Side-chain swaps in a nanobody against a Carnobacteriaceae DUF2969 domain-containing protein

The nanobody covered a surface of the DUF2969 domain-containing protein formed mainly by an extended stretch near the N-terminus and the C-terminal helix. All structures and binding outcomes described here were computed, and none was measured.

Target sequence: MGKRNKQIEVEINETKKNTADYTELELVVRKKVIGKIMQKADGPISVEFKTGKKRTARSIDEGIQLIIEDYNLHDE

Starting nanobody, numbered sequentially rather than by an antibody scheme: EVQLVESGGGLVQPGRSLTLSCAASGFTISGHSMGWYRQAPGKQRELVAAINDKYFYYADSVKGRFTISRDNAKNSIYLQMNSLRPEDTALYYCAAYDSSRGTTYWGQGTQVTVSS

The predicted pose of the binder on its target:
Amino acid sequence: MGKRNKQIEVEINETKKNTADYTELELVVRKKVIGKIMQKADGPISVEFKTGKKRTARSIDEGIQLIIEDYNLHDE
Amino acid sequence: EVQLVESGGGLVQPGRSLTLSCAASGFTISGHSMGWYRQAPGKQRELVAAINDKYFYYADSVKGRFTISRDNAKNSIYLQMNSLRPEDTALYYCAAYDSSRGTTYWGQGTQVTVSS
Repeated sequence: MGKRNKQIEVEINETKKNTADYTELELVVRKKVIGKIMQKADGPISVEFKTGKKRTARSIDEGIQLIIEDYNLHDE
Repeated sequence: EVQLVESGGGLVQPGRSLTLSCAASGFTISGHSMGWYRQAPGKQRELVAAINDKYFYYADSVKGRFTISRDNAKNSIYLQMNSLRPEDTALYYCAAYDSSRGTTYWGQGTQVTVSS
């Protein structure tokens, strides 16, 4: 049974570039990529926002939060 | 002082439900991204669900079973956990992201144990 939800769902998908030592995730809203998270092996986690801006994150989960917050502030 | 206090954990049988609550003080949850994380023994803490003014997110492992919600009047978020499985056993944490300081505030956690 579904409840009405005023917020919009963010989905996270692995891209085809993922390998055993490379992680690339895309965050998607309504089939539109709103940001990416990238990490080579155990190296720094890189976050790319929809605007193209980049920064590092302390974890993949922090990267998810950063992208969701950035999109919330800059997309209407 | 910012505080997050989780409650509602317990020991339940598989297939049962629990509702977790997180009461925030020292800031207003409106305008912030809030989330539920969990950490099982021997595993890394993982994001379970997140919510802000516009958007929500669920990890694939909980979609269709868990629902995050918030009540701005009570300055609280909730996690409704249905159809619980043994693999949902973990210490569940409430978290608030402070974008102005680039930091995350954490609660102490509430234990959920799913076992027959």

In the starting model, the binder's CDR2 backbone paired with target Ile8 and Val10, while binder Tyr55 and Tyr57 lay on largely hydrophobic side chains from that stretch and the helix. Each variant was compared with its parent sequence, the best design up to that point.

1. Carrying N52H/Y55N, the nanobody was predicted to be a weaker binder than the parent sequence. Binder Asn52 had touched target Gln7 and Asn72, while Tyr55 had rested against target Ile8, Val10, Val29, Tyr71 and Asn72 and hydrogen-bonded to Asp75. The variant could not be placed reliably. Losing the aromatic ring was a plausible cause, although the two swaps were not separated.

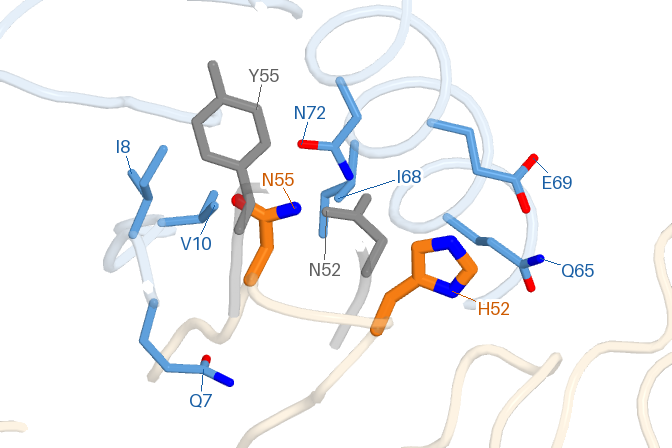
Y55N and N52H near target Ile8, Val10 and Asn72, with old side chains in gray, new ones in orange and target residues in blue. Throughout, dashed lines are the polar contacts of just the one model drawn; the text goes by what most predictions agree on, which may be fewer bonds.

2. With N52D/Y57D applied, modelled binding was reduced. Binder Tyr57 had covered target Val10, Ile12, Ile64 and Ile68. No dependable pose emerged, but a short, charged aspartate would suit that hydrophobic patch poorly. The swap at binder position 52 may also have contributed.

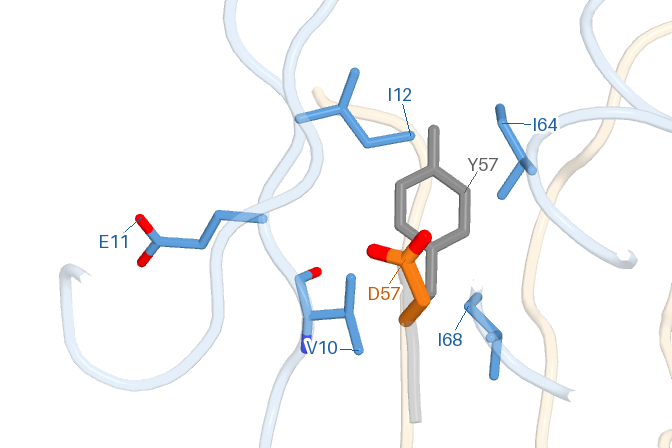
Y57D, overlaid on the parent's pose, near target Val10, Ile12, Ile64 and Ile68.

3. Per the model, Y97L probably boosted affinity, and it was carried forward. The CDR3 leucine kept the tyrosine's contacts with target Leu66 and Glu69 and added Gln65. Binder Ser33 moved its hydrogen bond from target Glu69 to Gln65, which also bonded to binder Tyr37, while binder Ser99 lost its packing against the helix. The smaller side chain may have let the binder settle around Gln65.

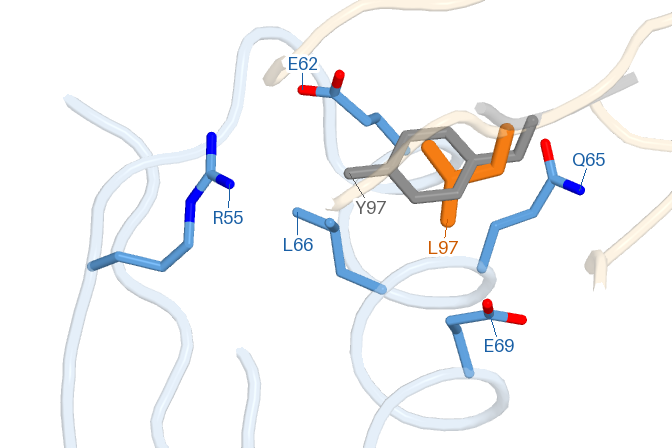
Y97L beside target Gln65, Leu66 and Glu69.

4. Carrying S33R/F56Y, the nanobody was predicted to bind far more weakly. Binder Ser33 had sat against target Gln65 and Glu69, and Phe56 had lain along target residues 7 to 9. The new contacts were uncertain. Arginine may have been too large for the serine's place, though the added hydroxyl at position 56 could not be excluded as a cause.

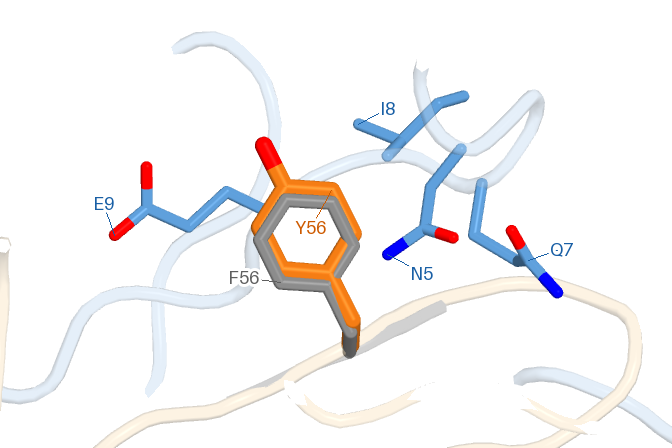
F56Y, overlaid on the parent's pose, near target Gln7, Ile8 and Glu9.

5. With Y57R applied, computed binding was greatly reduced. The tyrosine had contacted target Ile12 and Ile64, and the variant had no trustworthy pose. This lone swap suggested that the patch preferred an aromatic ring to a charged group, which is costly to bury.

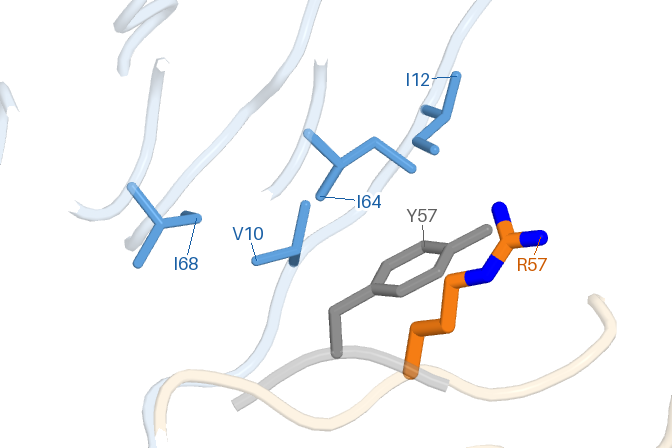
Y57R near target Val10, Ile12, Ile64 and Ile68.

6. Per the model, N52S probably raised affinity by a large margin, and it joined the parent sequence. The asparagine had bonded to the backbone of target Ile68, whereas serine bonded to Asn72, which both side chains touched. The backbones of binder Asp53 and Ser33 gained hydrogen bonds to target Asn72 and Gln65, respectively. The shorter residue apparently allowed a closer fit along the helix.

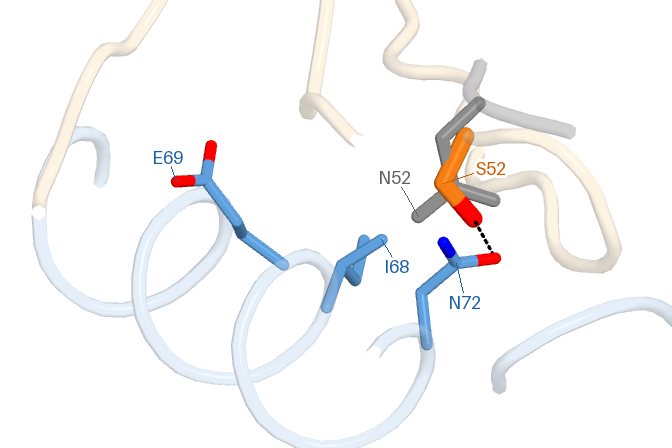
N52S beside target Ile68, Glu69 and Asn72.

7. Carrying Y55L, the nanobody was expected to be a weaker binder. Leucine still reached target Ile8, Val10, Val29 and Tyr71 and added Ile68, but gave up Asn72 and the hydrogen bond to Asp75. Bonds from binder Ser52 and the Ser33 backbone to the helix were also lost. Hydrophobic contact alone seemed unable to replace the tyrosine.

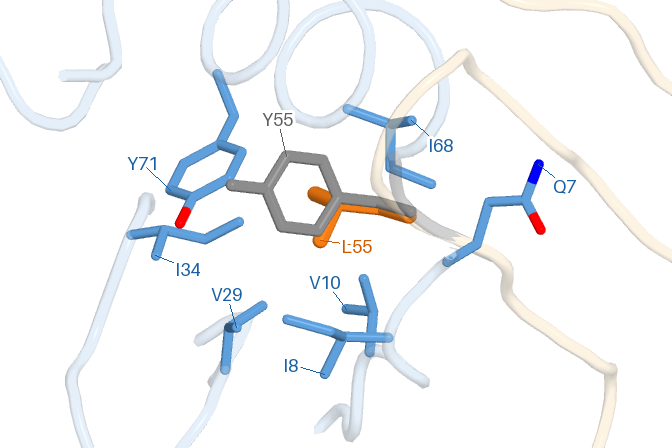
Y55L among target Ile8, Val10, Val29, Ile68 and Tyr71.

8. With G35L/K54T applied, predicted binding fell sharply. Binder Gly35 had only grazed target Gln65, and Lys54 had formed a salt bridge with target Asp75. The variant's position was unresolved. Leucine may have crowded Gln65, and threonine could not supply the charge, but neither effect was isolated.

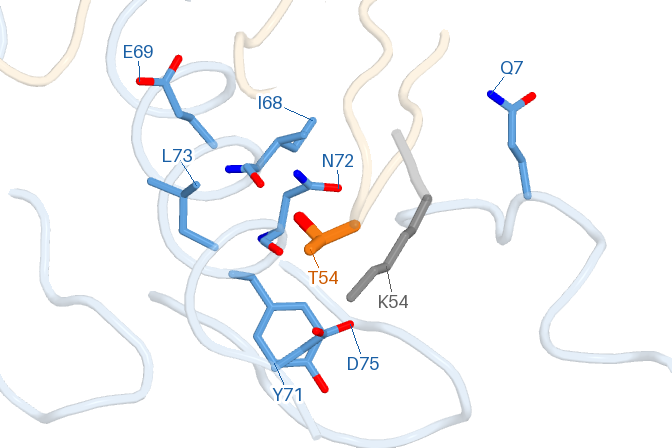
K54T, overlaid on the parent's pose, near target Gln7, Asn72 and Asp75.

9. Per the model, S52H/F56Q probably lowered affinity greatly. Histidine leaned on target Glu69 and lacked the serine's bond to Asn72. Glutamine preserved the backbone pairing and bonded to target Gln7, but lost the ring's contacts with Ile8 and Glu9. Binder Ser33 also lost much of its hold on the helix, so either added bulk at 52 or poorer packing at 56 could have been responsible.

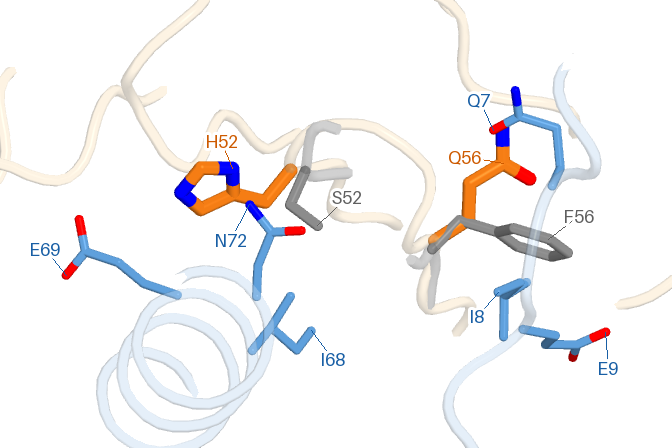
F56Q and S52H near target Gln7, Ile8, Glu9, Glu69 and Asn72.

10. Carrying A95Y, the nanobody was predicted to be a far weaker binder. The alanine had scarcely reached target Gln65. Tyrosine pressed against it, and the bond from the binder's Ser33 backbone to Gln65 disappeared, suggesting that there was little room for a ring.

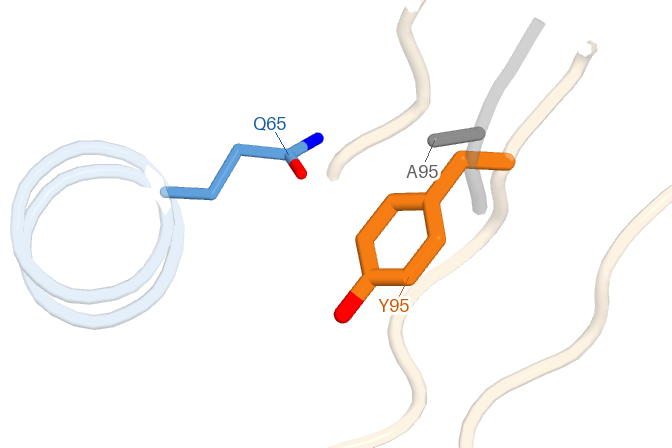
A95Y beside target Gln65.

11. With G35N applied, modelled binding was much reduced. Asparagine met target Gln65 where glycine had left space, and binder Ser33 lost its hydrogen bonds and packing with that residue. A new contact between binder Tyr57 and target Ile68 did not compensate. The space beside glycine was probably needed to accommodate Gln65.

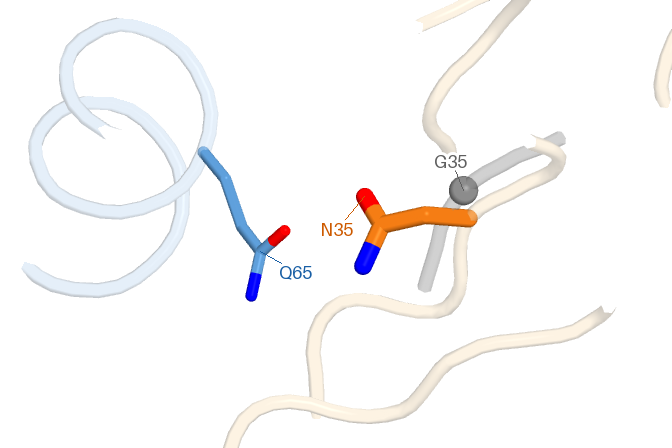
G35N beside target Gln65.

12. Per the model, G35N/L97V probably cut affinity severely. Asparagine again parted binder Ser33 from target Gln65, and the shorter valine kept target Gln65 and Glu69 but missed Leu66. Because G35N alone had caused a large predicted loss, the valine's share was unclear.

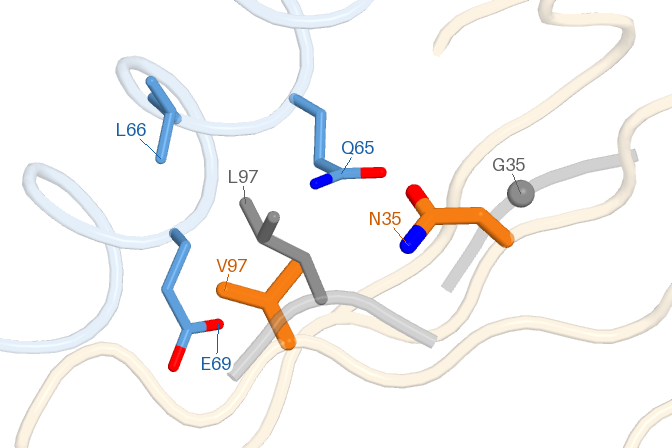
L97V and G35N near target Gln65, Leu66 and Glu69.

13. Carrying Y58L/G102D, the nanobody was predicted to be a stronger binder, and both swaps were retained. Binder Gly102 had merely brushed target Arg58, whereas aspartate formed salt bridges with target Arg55 and Arg58 and a backbone hydrogen bond to the latter. At binder position 58, leucine gave up a marginal contact with target Glu9. Charge pairing was the likelier explanation, although neither swap was tested alone.

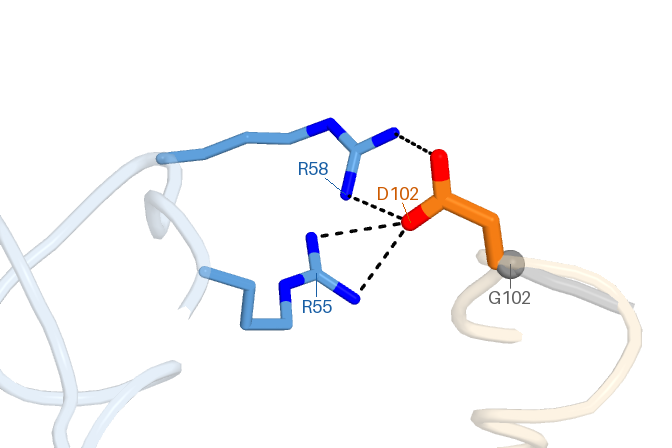
G102D beside target Arg55 and Arg58.

14. With S33A/K54I applied, computed binding was reduced. Alanine still lay against the target helix but made no hydrogen bonds to Gln65 or Glu69. Isoleucine kept the backbone pairing with target Ile8 and touched Asp70, but lost the Asp75 salt bridge. Binder Ser52 and Asp53 also lost bonds to target Asn72. The added nonpolar contacts apparently did not repay these polar losses, to which either swap may have contributed.

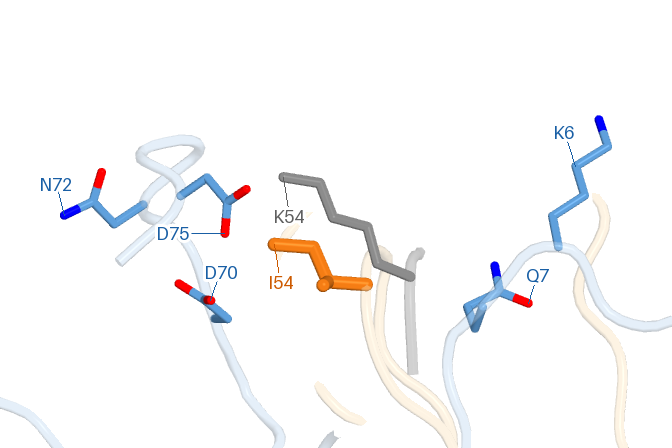
K54I near target Gln7, Asp70, Asn72 and Asp75.

15. Per the model, G31Q probably left affinity about the same, and it was not kept. Glutamine, like glycine, only skimmed target Glu69 and Leu73, as might be expected at the rim of an interface. Target Asn72 lost a hydrogen bond to binder Asp53 and gained contact with binder Lys54.

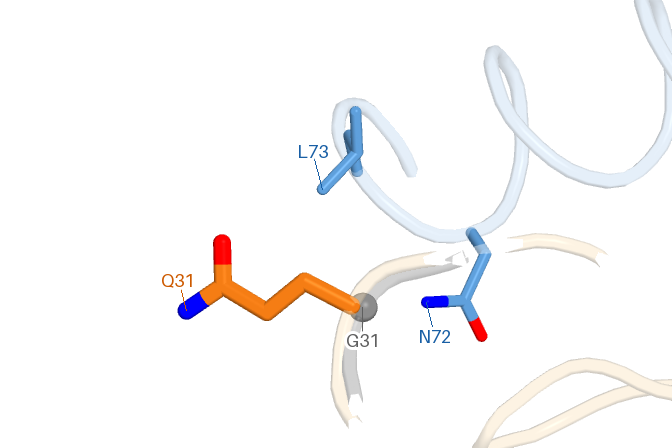
G31Q near target Asn72 and Leu73.

16. Carrying S33N, the nanobody was predicted to bind much like the parent sequence, which remained in place. Asparagine kept a side-chain hydrogen bond to target Gln65 and contact with Gln65 and Glu69, though the backbone bonds were lost. A modest polar side chain seemed sufficient here.

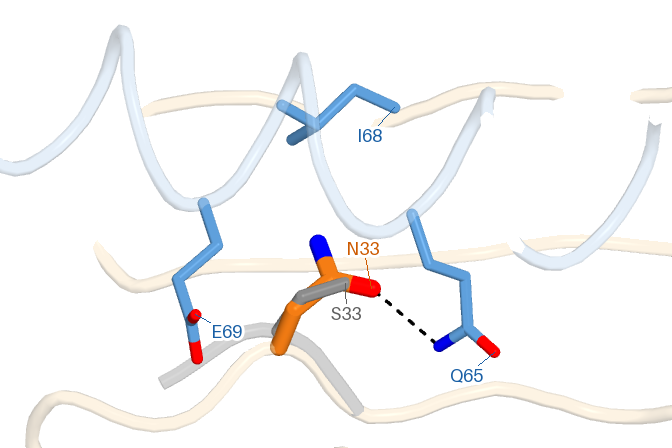
S33N beside target Gln65, Ile68 and Glu69.

The best design overall was variant 13, which carried N52S/Y58L/Y97L/G102D. It was predicted to bind far better than the starting nanobody, and its interface was modelled with confidence.

Final sequence: EVQLVESGGGLVQPGRSLTLSCAASGFTISGHSMGWYRQAPGKQRELVAAISDKYFYLADSVKGRFTISRDNAKNSIYLQMNSLRPEDTALYYCAALDSSRDTTYWGQGTQVTVSS

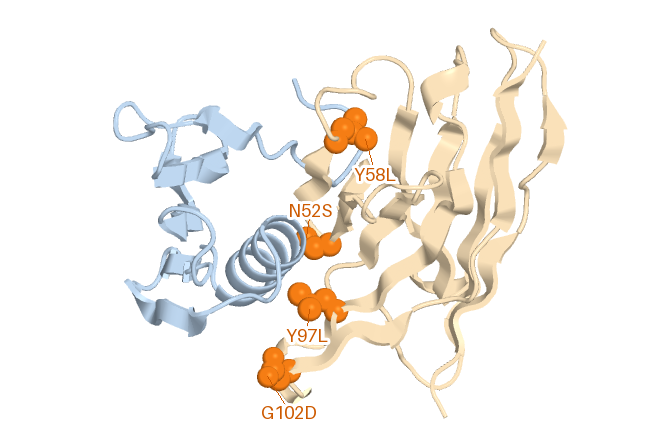
The final complex, with the target in pale blue, the binder in pale orange and side chains that differ from the start as orange spheres.

Against this target, the predictions favored a CDR2 that paired its backbone with target Ile8 and Val10 and presented three aromatic residues. Binder Tyr55 spanned the hydrophobic patch and reached target Asp75, Phe56 lay along the N-terminal stretch, and Tyr57 covered target Ile12 and Ile64. Along the helix, they favored a small hydrogen-bonding serine at binder position 52, serine or asparagine at 33, and leucine at 97, with binder Tyr37 bonding to target Gln65. Complementary charges, binder Lys54 facing target Asp75 and binder Asp102 facing target Arg55 and Arg58, appeared useful, though only paired swaps tested them. The predictions argued against charge at binder position 57, loss of the tyrosine at 55, and larger residues in place of Gly35 or Ala95, where target Gln65 seemed to need room.